# Side-chain replacements in a minibinder against a Planococcus RelE/ParE toxin

The binder covers a largely helical surface of a type II toxin-antitoxin system RelE/ParE family toxin from Planococcus, where a hydrophobic patch lies among glutamines and charged residues beside a strand. The 94-residue minibinder meets it through helices 2 and 4. All structures and binding outcomes described here are computed, and none comes from an assay.

Target sequence: MRKHEIVELGNMEAFQSMLLINAQQEQQTKKPGVWSSLLATYIRQREIISYNPYPESNEFEPDDEVPPSIKLLTRNIDPRFENELYRWGLQNFSVANYRIIFAVYDYYKVLLLHVFDKQYNNDVKREDIKPAELVYDEYLGQFPSKYR

Starting binder: PKTLKELIQELVDLAGNPETPFADIESQAVEIFQHIQHNFKAGSPDEVRELVDMLREAKELVRKNIDDPDEVEWGALVFDFLADLIFNKAKQMQ

This is the structural model for those sequences.
């Protein structure tokens, strides 16, 4: 499959900076490598998503590599974005339960729109989806899609 | 103010010195990342390729000069990530 361009929008650049800085601090202080592991997982899964941003089909177990946890968002979304927004789960049991909301856009682009730490167990709440929708709506205003 | 090329050249120089503490390499990578986010200016395709090739050179130098396999893996992951960011940002500006 053709490699998608990854576009970091919303708070994604700040998120990437935080991962890198926290991993650097672990290395310098010789603390457990929790942030280094999360950074490595983020980078590896980001690369996988660049080639296949869609939810995985059924696969045999066990898998030697941990695939990204991707779902289409179907609840608590603005109907204008029906079937357009996905969430990618990125977690470390000790420190964080991140969700990255993204869209697949024209010309093989993955728009990373918003990241948040999900401290609840239910479906992604409207309050955590809305920031991604605002970023996406702004992007579409600047770069109208040929396929909408 | 240093250019992105100058910052990456400093990374290559740090990685090329076997006496460099790995923490200095990490700090330089963070500075390069911050520059890409805040100061990136699109160059020609040839200029972008040169920056990516310099990051590849730094990765090879870390593999050559650094004994700790976790540090070597960190460098490979992060330098490839920085190269991808440069490539994607250059495409976004074309």
């Amino acid at each position: 499959m053709r490699k998608h361009e990854i576009v970091e929008l919303g708070n994604m650049e700040a998120f990437q900076s935080m991962l890198l800085i926290n991993a650097q601090q672990e290395q310098q202080t010789k603390k457990p490598g929790v942030w280094s592991s999360l950074l490595a997982t983020y980078i590896r899964q980001r690369e996988i998503i660049s080639y296949n941003p869609y939810p995985e089909s059924n696969e045999f177990e066990p898998d030697d590599e941990v695939p990204p946890s991707i779902k289409l968002l179907t609840r608590n979304i603005d109907p204008r974005f029906e079937n357009e927004l996905y969430r990618w789960g990125l977690q470390n049991f000790s420190v964080a339960n991140y969700r990255i909301i993204f869209a697949v856009y024209d010309y093989y682009k993955v728009l990373l729109l918003h990241v948040f730490d999900k401290q609840y167990n239910n479906d992604v709440k409207r309050e955590d989806i809305k920031p991604a929708e605002l970023v996406y709506d702004e992007y579409l205003g600047q770069f109208p899609s040929k396929y909408r | 103010p240093k250019t992105l090329k100058e910052l990456i050249q400093e990374l290559v120089d740090l990685a090329g010195n076997p006496e460099t503490p790995f923490a200095d390499i990490e700090s330089q990578a963070v500075e390069i990342f911050q520059h890409i986010q805040h100061n990136f200016k699109a160059g020609s395709p040839d200029e972008v390729r040169e920056l990516v090739d310099m990051l590849r050179e730094a990765k090879e130098l870390v593999r050559k000069n650094i004994d700790d396999p976790d540090e070597v893996e960190w460098g490979a992951l992060v330098f490839d990530f920085l190269a991808d960011l440069i490539f994607n940002k250059a495409k976004q500006m074309q």

Each round alters the working design, the best variant so far, and is compared with it.

(1) F33Y alters binder Phe33 in helix 2, which rests against target Gln16, Ser17 and Leu20. If it is applied, predicted binding goes up. Tyrosine keeps this packing and adds hydrogen bonds to target Gln16 and the Glu13 backbone, which probably explain the gain. F33Y enters the working design.

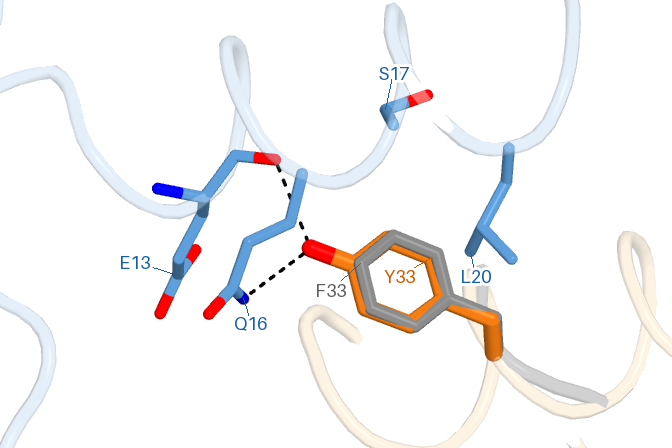
F33Y with target Glu13, Gln16, Ser17 and Leu20; in close-ups the old side chain is gray, the new one orange and target residues blue. Here and below, any dashes link polar atoms that lie close in one sampled model; the text counts only contacts that most of the models share.

(2) Y33W+E71Q replaces that hydrogen-bonding tyrosine and, in helix 4, binder Glu71, which grazes target Gln27. The pair greatly hurts modelled binding. Tryptophan retains the packing without the hydrogen bonds, and Gln71 makes no steady contact. Binder Gln34 loses its bond to target Ser17, and contacts with target Glu5 lapse. The missing hydroxyl may contribute, although neither replacement is tested alone.

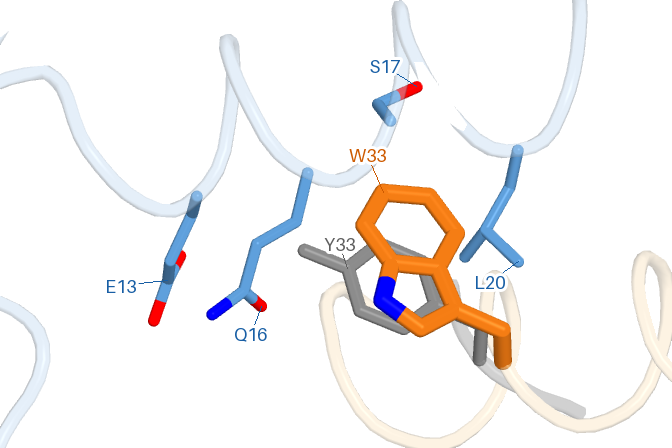
Y33W with target Glu13, Gln16, Ser17 and Leu20.

(3) S27N lengthens binder Ser27 in helix 2, a hydrogen-bond partner of target Gln24. Once it is introduced, the predicted interaction persists essentially unaltered. Asparagine bonds to both target Gln24 and Gln28, and binder Glu71 gains a salt bridge to target Lys30. These polar contacts may only repay the cost of displacing water. The working design keeps serine.

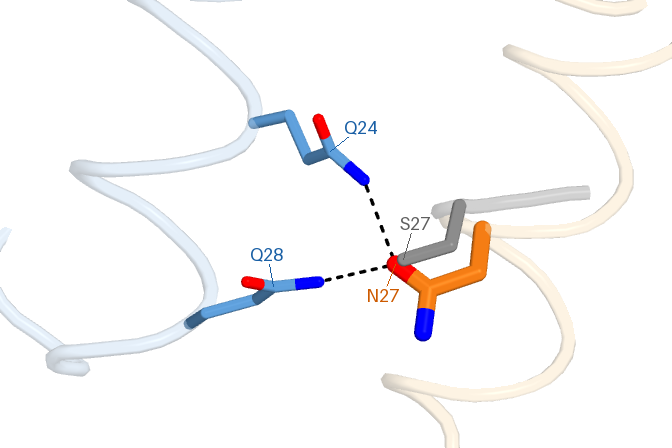
S27N with target Gln24 and Gln28.

(4) L85K places a charge in helix 4, where binder Leu85 lightly touches target Glu8 and Arg46. If it is applied, computed binding falls sharply. Lysine forms a salt bridge with target Glu8, while binder Gln92 loses its hydrogen bond to target Glu5. Partly burying a positive charge near the target's Arg46 may cost more than the bridge returns.

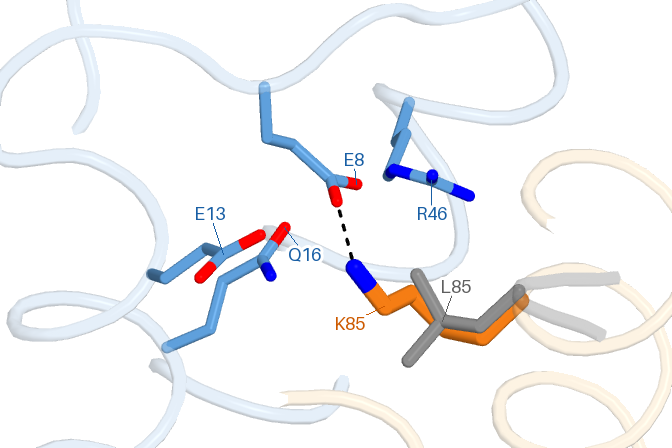
L85K with target Glu8, Glu13, Gln16 and Arg46.

(5) Y33R+W74Y replaces binder Tyr33, bonded to target Glu13 and Gln16, and Trp74 in helix 4, which brushes target Ala23 and Leu39. This combination hurts predicted binding. The binder adopts a different pose, with its Arg33 hydrogen-bonding to target Tyr107 and the Arg148 backbone, and its Tyr74 against target Tyr107 and Tyr147. The move suggests that the pair fits the original site less well.

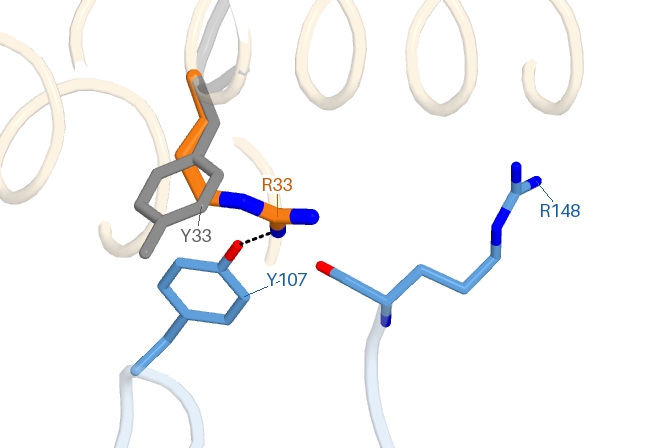
Y33R with target Tyr107 and Arg148, the old binder laid onto the new pose.

(6) K91A shortens binder Lys91 in helix 4, which lies near the like-charged target Arg2. Once it is introduced, the modelled interaction stays about the same. Alanine only skims target Glu5. Any repulsion it relieves is presumably weak, since a flexible lysine can turn toward solvent. Lysine is retained.

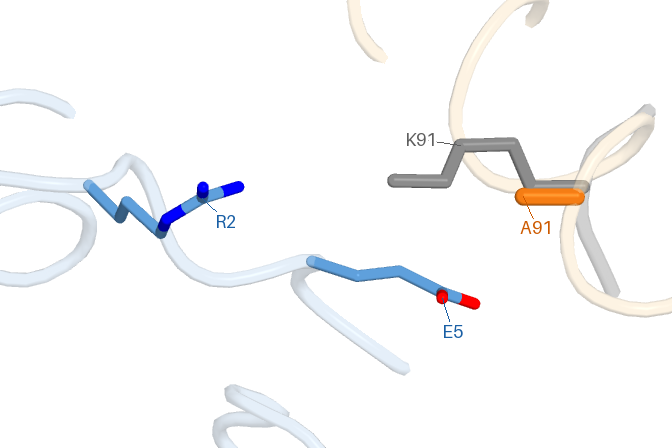
K91A with target Arg2 and Glu5.

(7) N88R+K91N alters the same lysine near target Arg2, along with binder Asn88 in helix 4, which rests on target Glu5. If both are applied, predicted binding drops steeply. The binder cannot be placed reliably, so no contacts are available to explain the loss.

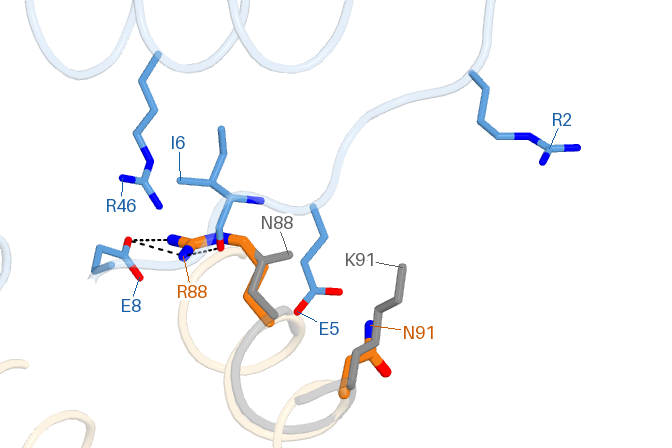
N88R+K91N with target Arg2, Glu5, Ile6, Glu8 and Arg46.

(8) L77W+L85W enlarges two leucines of binder helix 4: Leu77, seated against target Ala40, Ile43 and Arg44, and Leu85, just reaching target Glu8 and Arg46. Together they severely impair computed binding. No dependable arrangement of the complex emerges. Crowding by the indole rings is plausible, but cannot be assigned to either site.

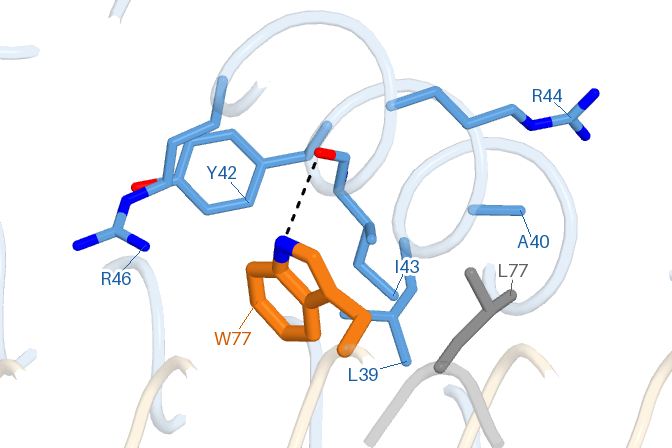
L77W with target Leu39, Ala40, Tyr42, Ile43, Arg44 and Arg46.

(9) E73W replaces binder Glu73 in helix 4, the salt-bridge partner of target Arg44. Once it is introduced, the predicted interaction weakens. Tryptophan lies against target Ala40, but the bridge is gone and binder Leu77 also loses contact with that arginine. The carboxylate may both pair with the arginine and hold it in place for packing.

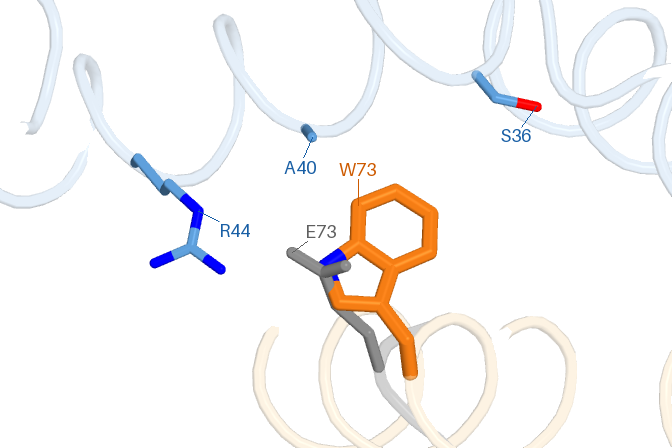
E73W with target Ser36, Ala40 and Arg44.

(10) Y33F+F81L reverts binder Tyr33, bonded to target Glu13 and Gln16, and shrinks Phe81 in helix 4, which contacts target Gln16, Ile43 and Arg46. If the pair is applied, modelled binding goes down. Phe33 packs without hydrogen bonds, and Leu81 no longer reaches target Gln16. Round 1 suggests that the reversion accounts for at least some of the loss, leaving the cost of F81L uncertain.

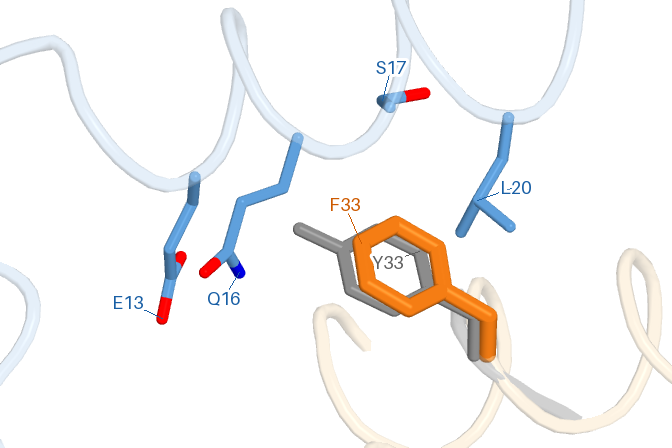
Y33F with target Glu13, Gln16, Ser17 and Leu20.

(11) D70E+L77A changes two residues in binder helix 4: Asp70, which has no steady partner, and Leu77, which covers target Ala40, Ile43 and Arg44. The combination greatly harms predicted binding. Glu70 scarcely reaches target Gln27, and Ala77 keeps only a glancing contact with target Ile43. Lost hydrophobic packing is the likelier cause, though it is not isolated.

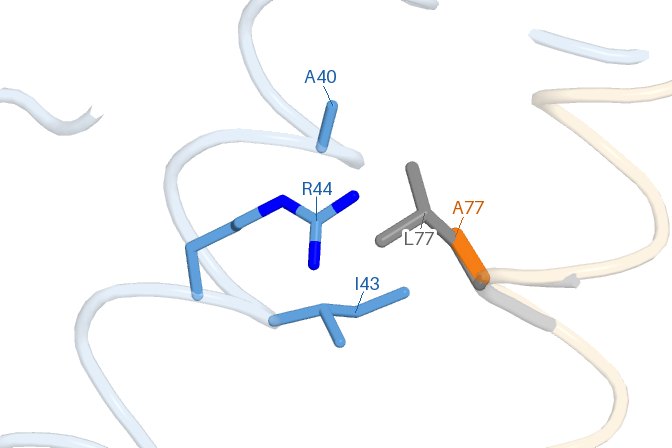
L77A with target Ala40, Ile43 and Arg44.

(12) E71N+Q92N shortens binder Glu71, in marginal contact with target Gln27, and Gln92 in helix 4, which bonds to Glu5 and the Ile6 backbone and rests on Val7 in the target strand. Once both are introduced, the computed interaction weakens greatly. Asn71 remains marginal, while Asn92 merely grazes target Glu5, Val7 and Lys109. The shorter amide probably cannot span the gap to the strand.

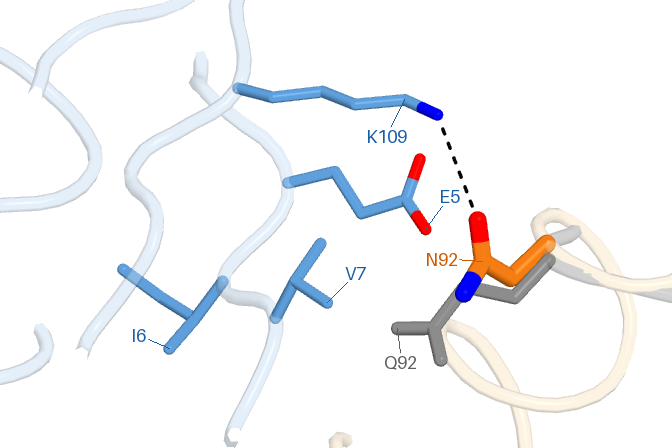
Q92N with target Glu5, Ile6, Val7 and Lys109.

(13) D68E+D84W replaces two salt-bridging binder aspartates: Asp68 in a loop, paired with target Lys31, and Asp84 in helix 4, paired with target Lys3 and Arg46 though close to Glu47. If both are applied, predicted binding falls markedly. The resulting placement is too uncertain to interpret. Losing the charge at position 84 seems chemically more disruptive than lengthening the loop acid, but the effects are not separated.

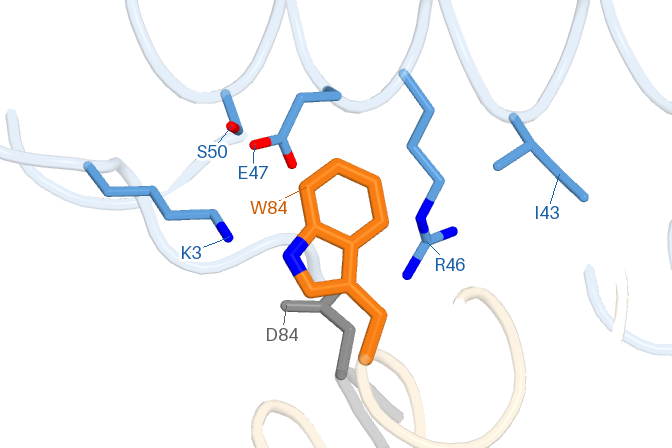
D84W with target Lys3, Ile43, Arg46, Glu47 and Ser50.

(14) Y33R+L85Q exchanges binder Tyr33, bonded to target Glu13 and Gln16, and Leu85, at the fringe of target Glu8 and Arg46. The pair hurts modelled binding. Arg33 keeps the backbone bond and gains a salt bridge to target Glu13 and a hydrogen bond to Ser17, but leaves target Gln16; binder Gln85 makes only faint contacts. The added bonds may not offset the loss of an aromatic ring and a hydrophobic leucine.

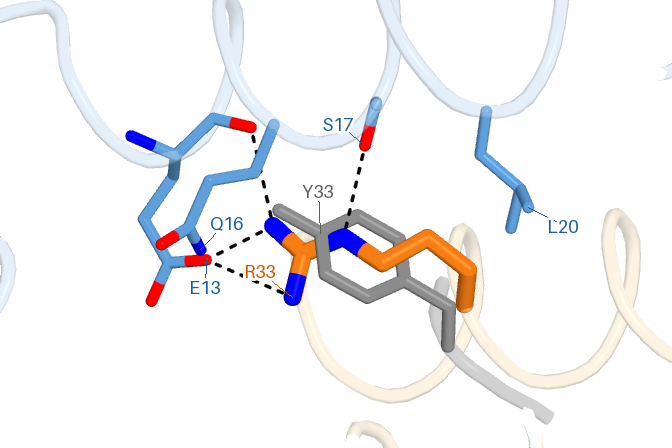
Y33R with target Glu13, Gln16, Ser17 and Leu20.

(15) Q37Y+Q92I replaces binder Gln37 in helix 2, which leans on target Glu13, and Gln92, which engages target Glu5, Ile6 and Val7. Once they are introduced, the predicted interaction becomes far weaker. Tyr37 still meets target Glu13, but Ile92 holds only target Val7, and binder Asn88 leaves target Glu5. As in round 12, lost hydrogen bonds to the strand are a likely contributor.

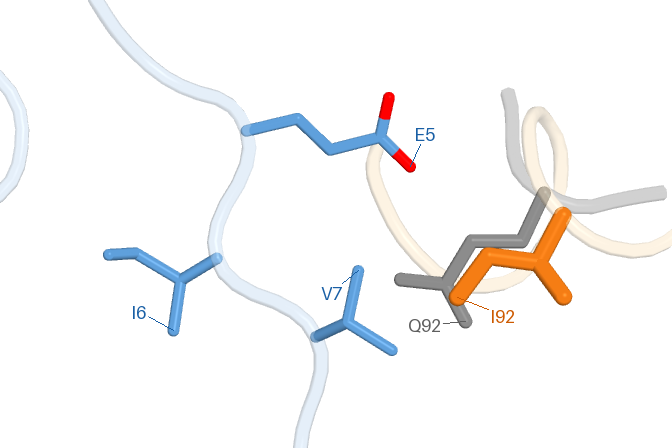
Q92I with target Glu5, Ile6 and Val7.

(16) E26V+Y33F changes binder Glu26 in helix 2, which lies against target Gln24 and Gln27, and Tyr33, bonded to target Glu13 and Gln16. If both are applied, predicted binding rises greatly. Valine contacts the same glutamines, and Phe33 keeps its packing without the hydrogen bonds. Binder Val30 now reaches target Gln24, and binder Trp74 settles against target Ala23 and bonds to the Ser36 backbone, although binder Gln34 and Val78 lose contacts with target Ser17 and Leu20, respectively. A small, uncharged side chain may let this end of the interface close more snugly. Both replacements are carried forward.

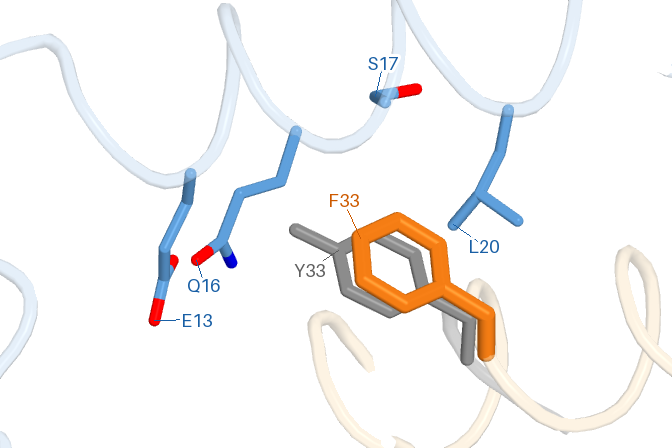
Y33F with target Glu13, Gln16, Ser17 and Leu20.

The best design overall is that of round 16: PKTLKELIQELVDLAGNPETPFADIVSQAVEIFQHIQHNFKAGSPDEVRELVDMLREAKELVRKNIDDPDEVEWGALVFDFLADLIFNKAKQMQ

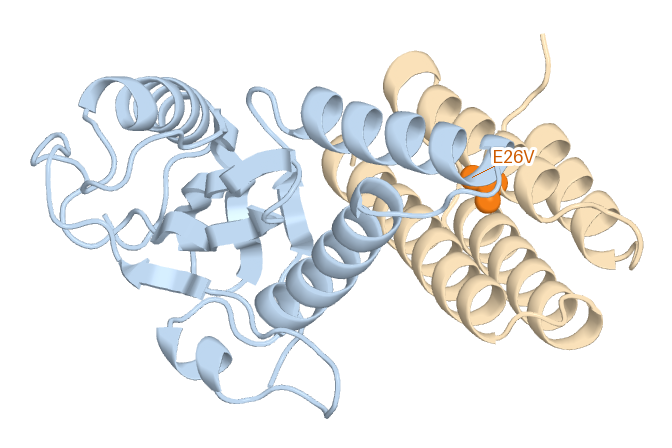
The final complex, with the target pale blue, the binder pale orange and the side chain that differs from the start, E26V, as orange spheres.

Because position 33 returns to phenylalanine, this design differs from the start only by E26V, which therefore accounts for its far stronger predicted binding. Tyrosine improves the prediction alongside Glu26, but is untested with Val26.

On binder helix 2, the predictions favor a small hydrophobic residue at position 26, against target Gln24 and Gln27, and phenylalanine or tyrosine at 33, over target Gln16, Ser17 and Leu20. On helix 4 they favor an acid at 73 for target Arg44, and leucine over lysine at 85. With less certainty, because the evidence comes from paired replacements, they favor binder Leu77 and Phe81 around target Ile43, an acid at 84 for target Lys3 and Arg46, binder Trp74 beside target Ala23 and Ser36, and the amides of binder Asn88 and Gln92 along the target strand. They disfavor trading salt bridges for bulk, greatly enlarging or shrinking the packed leucine at 77, and giving up hydrogen bonds to the strand, and they do not reliably reward a polar contact simply for being added.